How do you grip a surface that mixes greasy side chains, flexible lysines and bare backbone? That is the problem at this site on methionine--tRNA ligase, the enzyme that attaches methionine to its tRNA. The binder is a 79-residue minibinder. All structures here are models, so read every effect on binding as a prediction, with no measurement behind it.

Target sequence: MANKEIIEISEFAKLDLRIGKIENAERIKGSKKLIKLDVDVGNEMRQMVAGIAEDYNPEDLIGELIPVLTNLKPVKLMGVESQGMILAVEVNGKPILLHPDREAPAGSRIR

Starting binder: DSDNRDATEIDYKNKWIDVVADYSTKILYVYIFEKGQASAYPLPFEEDYGGKEFILNSKEELKKKAKEILPLLIKFAEQ

Folding the sequences together gives this model.
């Protein structure tokens, strides 16, 4: 995609971005790429599906802090509901996870 | 045995395609994702193929449908 349009600050303000803590992670049966995550976003647990299994082992993800968009319309993948979006860096078609440079409580807002 | 599921996962340009046949439920799941996105959030394209289920009658029909739809998915992934 070429350049995206310039947006107003009010459009950015619609995003509910928070730090989530991965509390559980498991590969989705029959998939080489999909991991089901249980993510603590402060006052609730969210289930999310991530296409990162080729680059990350589930056991290594537990306890990690990640930036999440929490007010995204859910989608269902093979019967598993995904309730948000994990923000990551794309390098050569591969996602690289982001973490805060120091400790932050689950549910901390990202602005 | 692959636990009653077969998956075809194809990298194509800046996208990846996931076609999953679940033989126990007889559902074929069809998804297109952007590469590099950590979340598995399927793309809509022409409203139909970016996150679609086909309920079929047999393992053989699931396999046949998967073979039929894969070239269409590649064509849509080029957009």

Initially, the binder's first strand meets the target's Lys29 to Lys33 loop, its third strand covers target Leu77 and Met78, and its loop from Lys35 to Pro42 makes several hydrogen bonds to target backbone. Each step makes replacements in the binder and is compared with the baseline, meaning the best design so far.

Step 1. What Y29F+A38V does, basically, is sharply reduce predicted binding. In the baseline, Tyr29 rests on target Met78, while Ala38 pairs with the backbone of target Gly51 and touches target Ile86. The variant has no reliable pose. Branched valine may crowd the backbone pairing, but the missing tyrosine hydroxyl could matter too.

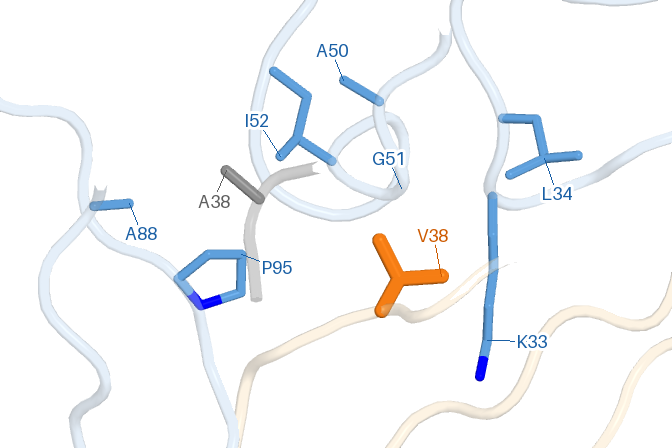
A38V laid onto the earlier design's pose near target Ala50, Gly51 and Ile52, with the old side chain gray, the new one orange and target residues blue. Dashes in these pictures mark polar contacts in a single prediction; some don't hold up in repeat predictions, and the text doesn't count them.

Step 2, Y31R: predicted binding deteriorates. Tyr31 lies against target Leu77 and Met78 and hydrogen-bonds to the latter's backbone. The arginine variant cannot be placed confidently, but a flexible, charged side chain is plausibly a poor substitute for a ring on this greasy patch.

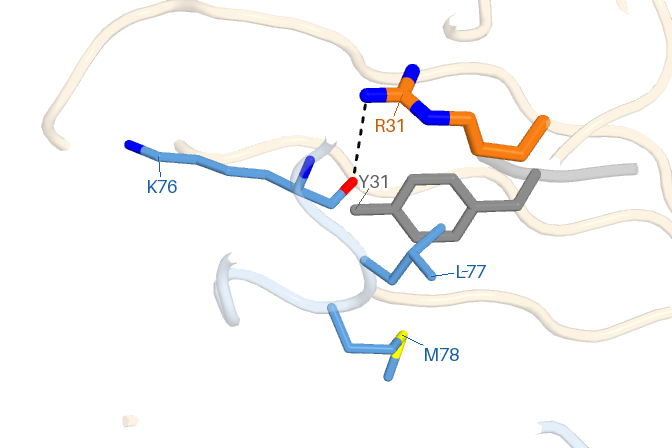
Y31R beside target Lys76, Leu77 and Met78.

Step 3. Introducing Q37G+A40L lowers the predicted affinity. Gln37 only grazes the target, whereas Ala40 both touches target Val49 and pairs with its backbone. Again the new pose is uncertain. Leucine may be too big for so close an approach, or glycine may loosen the loop.

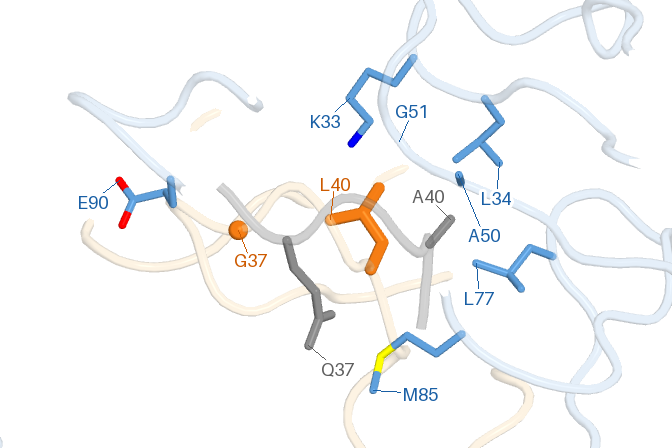
Q37G+A40L near target Leu34, Ala50, Gly51 and Met85.

Step 4. According to the prediction, the F33Y variant binds worse than the baseline. Phe33 sits against target Leu77, and tyrosine adds just a hydroxyl. With no trustworthy pose, I can only guess that the extra polar atom lacks room or a partner.

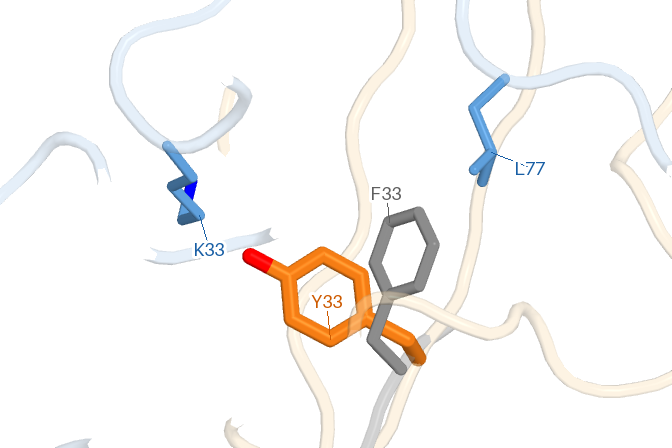
F33Y with target Lys33 and Leu77.

Step 5. Once D18G+S39G is made, the modelled interaction is strengthened. Ser39 touches target Met85 and hydrogen-bonds to the backbone of target Ile86; Gly39 gives up the packing and bonds to Ile86 backbone to backbone. Position 18 goes from grazing target Ser31 and Leu34 to no steady contact.

Binder Tyr31 and Phe33 now reach target Leu34, while Trp16 leaves it. The salt bridge from Asp11 to target Lys33 and the Tyr31 hydrogen bond both disappear. Glycine may let the loop settle closer, though either replacement could be responsible. Both enter the baseline.

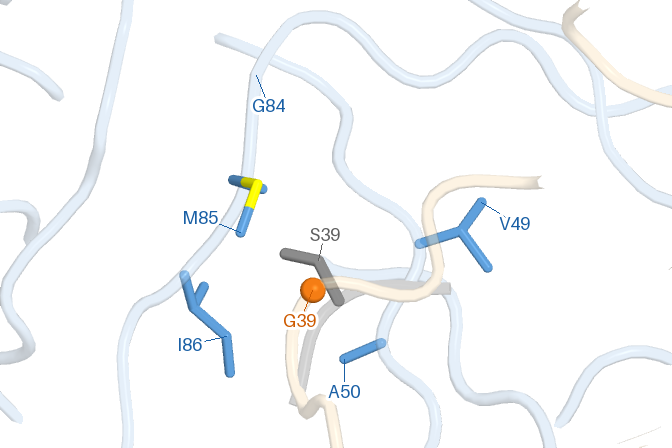
S39G next to target Val49, Met85 and Ile86.

Step 6. The predicted effect of V20L on binding is neutral. Leucine keeps valine's contact with target Met78 and adds target Gly30, and the Asp11 salt bridge returns. There seems to be room for one more carbon, with no clear reward, so Val20 stays.

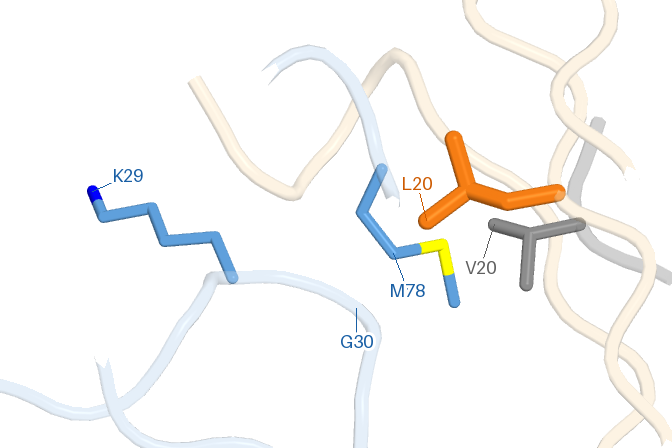
V20L among target Lys29, Gly30 and Met78.

Step 7. What F33W does is reduce predicted binding. Tryptophan touches target Leu34 just as phenylalanine does in this baseline, and binder Tyr41 even picks up target Met85. The contacts don't explain the decline, though alongside F33Y it suggests that extra bulk is unwelcome here.

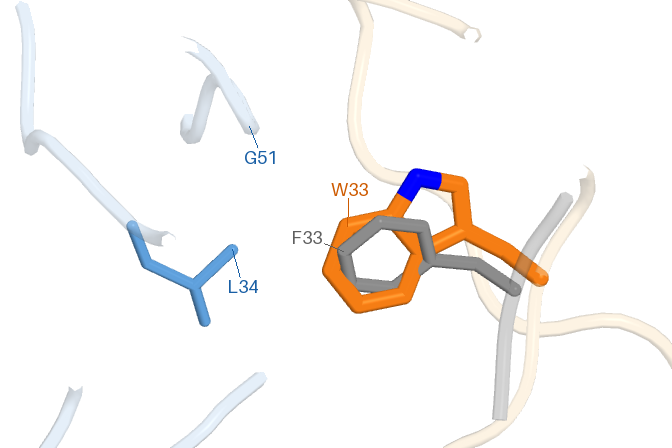
F33W near target Leu34 and Gly51.

Step 8, R5G+G36V: computed binding falls below the baseline. Gly5 loses arginine's hydrogen bond to the backbone of target Lys29, while Val36 presses on target Glu90, which glycine only brushes. Binder Lys35 leaves target Gly93, and Ala40 loses its backbone bond to target Val49, although a new one joins binder Gly51 to target Lys76. Valine may be displacing the loop, but the lost arginine confounds that reading.

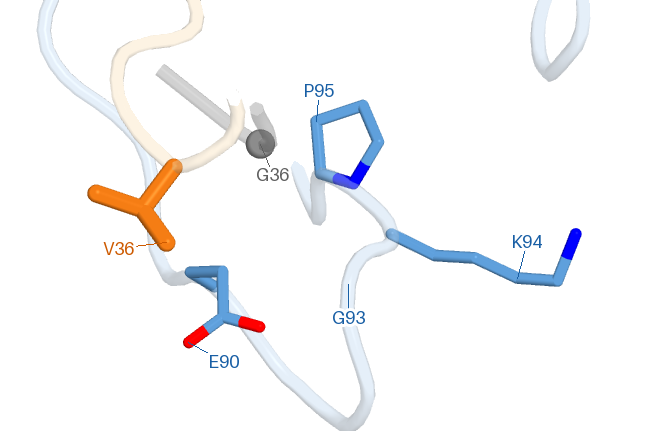
G36V facing target Glu90, Gly93, Lys94 and Pro95.

Step 9. Introducing Y41S+P42A decreases the expected affinity. Tyr41 covers target Leu72 and Val75 and hydrogen-bonds to the backbone of target Lys73, while Pro42 sits on target Val75 and Leu77. Serine and alanine hardly reach the surface. Scattered gains, including the Asp11 salt bridge, apparently cannot pay for uncovering this hydrophobic patch.

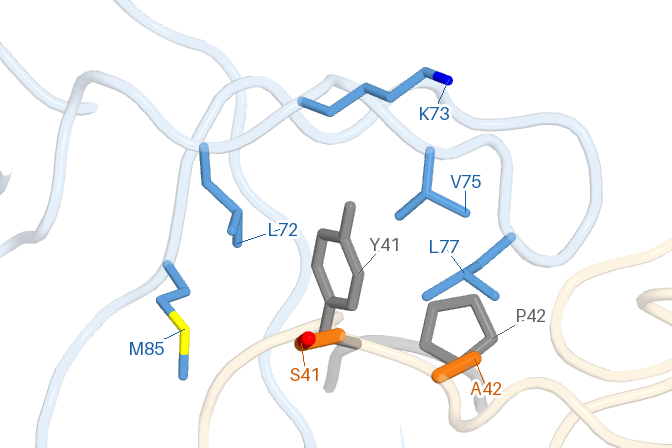
Y41S+P42A over target Leu72, Lys73, Val75 and Leu77.

Step 10. The A38H variant is predicted to bind worse than the baseline. Histidine keeps the backbone pairing with target Gly51, adds another hydrogen bond there, and trades target Ile86 for Glu90, Lys94 and Pro95. But binder Gly39 and Ala40 lose their backbone bonds to target Ile86 and Val49, and Lys35 slips off target Gly93. The larger side chain seems to win its own contacts by prying its neighbors away.

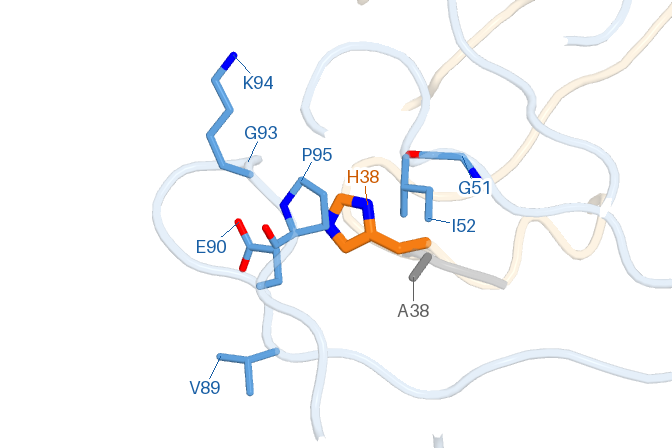
A38H beside target Gly51, Glu90, Lys94 and Pro95.

Step 11. Once Y29M+A40V is made, the modelled interaction is undermined. Met29 retains target Met78 but misses target Gly79, which tyrosine also covers in this baseline. Val40 adds target Leu34 to its contacts but loses the backbone bond to target Val49, and binder Tyr31 comes off target Leu34 and Leu77. As with A40L, size at position 40 is a suspect, though neither replacement is tested alone.

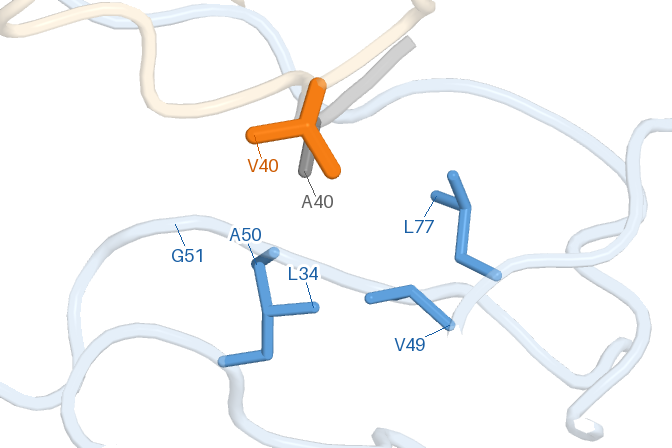
A40V with target Leu34, Val49 and Ala50.

Step 12. The predicted effect of R5Y is favorable. Arginine's hydrogen bond to the backbone of target Lys29 gives way to a ring lying against target Lys29 and Gly30. Binder Val20 also gains target Gly30, Trp16 gains target Gly51, and Gly36 pairs with the backbone of target Gly93. Glycine leaves the backbone exposed, so a flat ring can plausibly sit close, and it removes a positive charge beside a lysine-rich loop. Tyr5 joins the baseline.

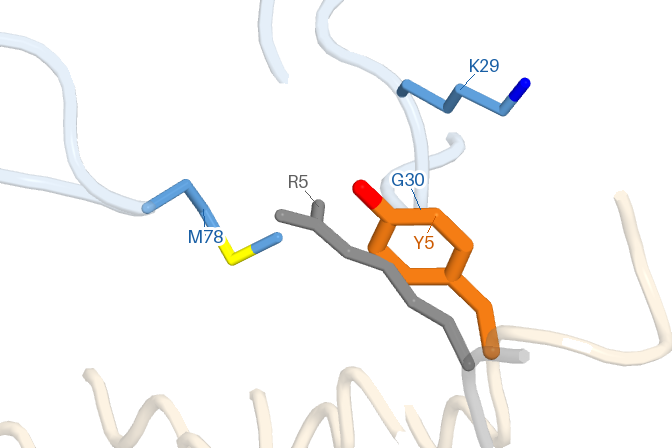
R5Y near target Lys29, Gly30 and Met78.

Step 13. What Y29Q+K35R does, in the model, is weaken binding. Gln29 swaps tyrosine's packing on target Met78 and Gly79 for hydrogen bonds to the backbone of target Lys76 and Met78. Arg35 merely skims target Gly93, where lysine rests. Binder Trp16, Val20 and Tyr31 each lose a contact, and Asp11 ends up near the like-charged target Glu54. The new hydrogen bonds apparently don't cover these costs.

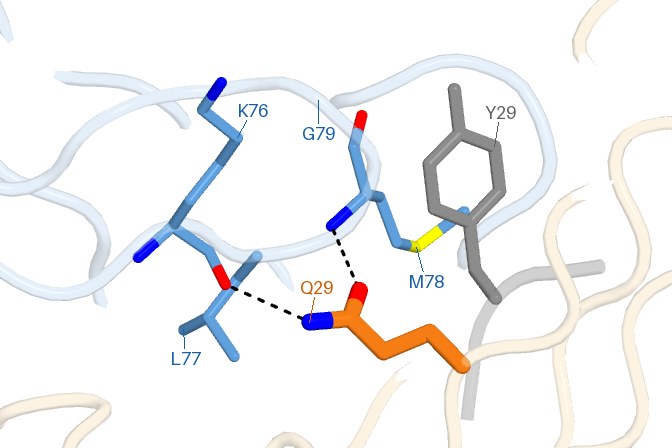
Y29Q alongside target Lys76, Met78 and Gly79.

Step 14, E9W+Y29D: predicted binding deteriorates severely. Glu9 hydrogen-bonds to target Ser31 and the backbone of target Lys32, whereas tryptophan only brushes that loop. Asp29 scarcely reaches target Met78, and binder Tyr5 and Val20 lose target Lys29 and Gly30, respectively. A polar anchor and a hydrophobic cover vanish together, which probably explains the size of the drop.

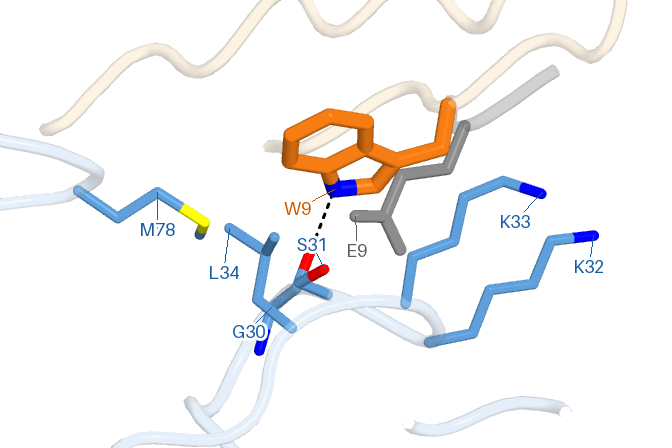
E9W by target Ser31, Lys32 and Lys33.

Step 15. Introducing K26L+F33L increases the predicted affinity. Position 26 has no steady target contact before or after. Leu33 rests on target Leu77, whereas the baseline's phenylalanine touches target Leu34. Binder Tyr41 gains target Met85, while Gly36 loses its bond to target Gly93. A smaller nonpolar residue fitting better would agree with F33Y and F33W, but an indirect contribution from Leu26 remains possible. Both are carried forward.

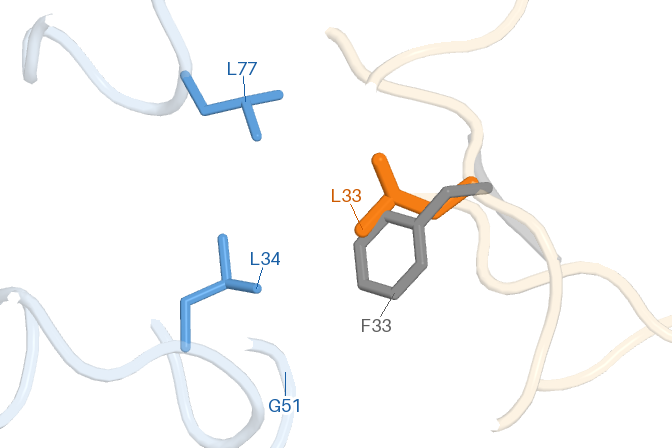
F33L among target Leu34, Gly51 and Leu77.

Step 16. According to the prediction, V20Y+N57K binds worse than the baseline. Tyr20 keeps target Met78 but loses target Gly30, which binder Ala7 now touches. Glu9 stops packing against target Lys32, and Lys35 leaves target Gly93. Position 57 makes no lasting contact either way, so my suspicion falls on the ring, which may exceed the space that accommodates leucine.

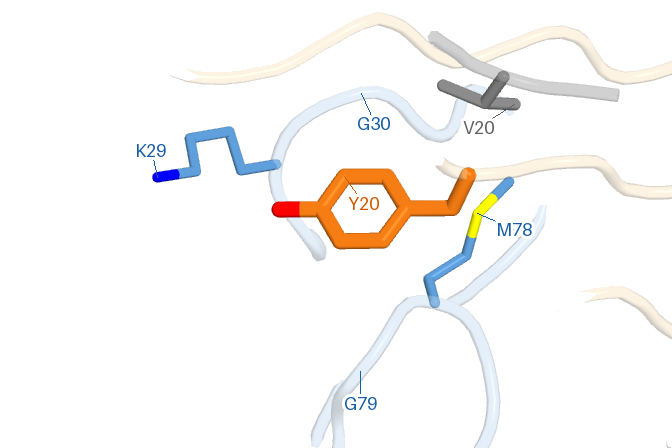
V20Y near target Gly30, Met78 and Gly79.

Step 17. Once S2D+T25E is made, the modelled interaction is essentially preserved. Neither loop position holds a contact with the target before or after, so the added negative charges probably just face solvent. The baseline is unchanged.

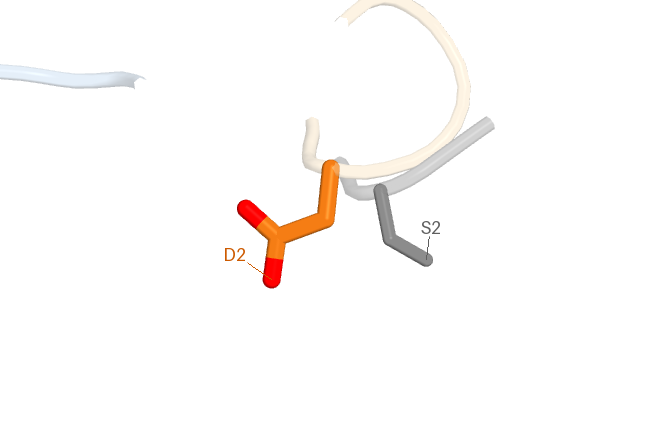
S2D, with no target residue close enough to draw.

Step 18. The predicted effect of E9Y+K35Y is strongly detrimental. Tyr9 bonds to the backbone of target Gly30 and touches target Lys32, but forfeits glutamate's hydrogen bonds to target Ser31 and Lys32. Tyr35 keeps lysine's contact with target Gly93, while binder Trp16, Val20 and Tyr31 each lose a contact. Both variants with a ring at position 9 fare much worse, which points to Glu9, although each carries a second replacement.

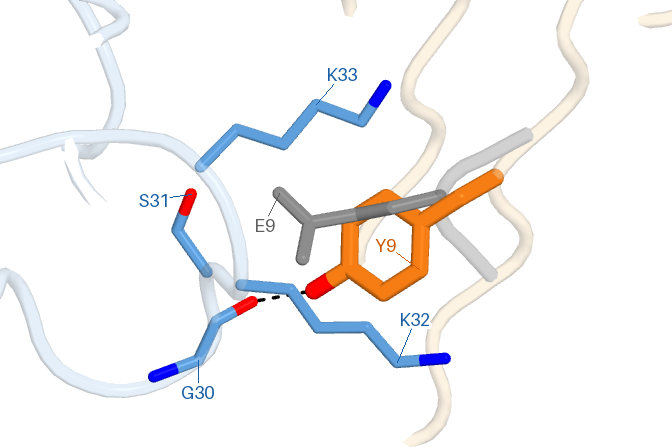
E9Y against target Gly30, Ser31, Lys32 and Lys33.

Step 19. What L56M does, basically, is leave predicted binding as it is. Neither side chain steadily touches the target. Binder Leu33 loses its contact with target Leu77 at no apparent cost, a caution against leaning on any single modelled contact. Leu56 stays.

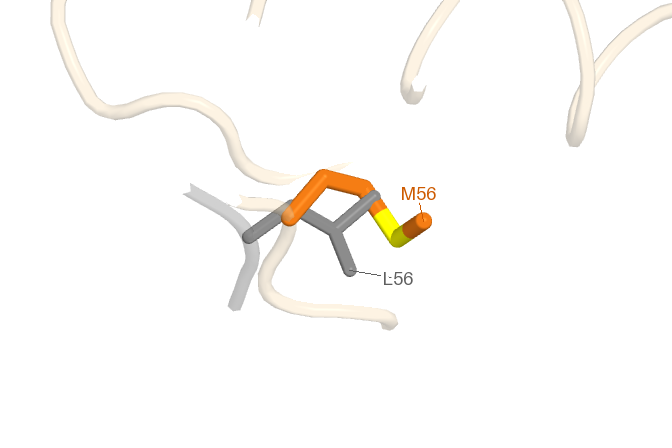
L56M, with no target residue within drawing range.

The best design overall is the one from step 15, carrying R5Y+D18G+K26L+F33L+S39G. It is predicted to bind far better than the start, with a confidently modelled interface.

Final binder: DSDNYDATEIDYKNKWIGVVADYSTLILYVYILEKGQAGAYPLPFEEDYGGKEFILNSKEELKKKAKEILPLLIKFAEQ

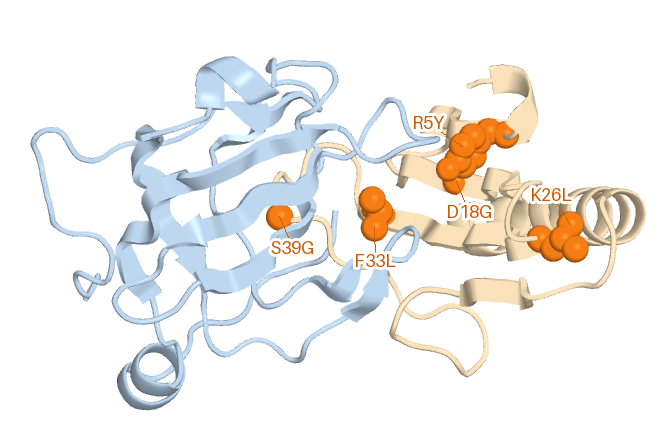
The whole final complex, with the target pale blue, the binder pale orange and side chains that differ from the start as orange spheres.

So what does this target want? The predictions favor small residues at binder positions 38 to 40, here Ala-Gly-Ala, so that the backbone can pair with target Gly51, Ile86 and Val49. They favor hydrophobic cover beside that: Tyr41 and Pro42 over the patch around target Val75, and Tyr29, Tyr31 and a compact Leu33 along target Leu77 and Met78. At the target's lysine-rich loop, they favor a ring at position 5, hydrogen-bonding glutamate at 9, and valine or leucine at 20.

They argue against extra bulk at 33, 36, 38 and 40, rings at 9 and 20, arginine at 31, and giving up Tyr29 or shrinking 41 and 42. The evidence is cleanest at 5, 31, 33 and 38, where single replacements shift the outcome; most of the rest relies on paired changes. Above all, be wary of a side chain that gains contacts while its neighbors lose their backbone hydrogen bonds.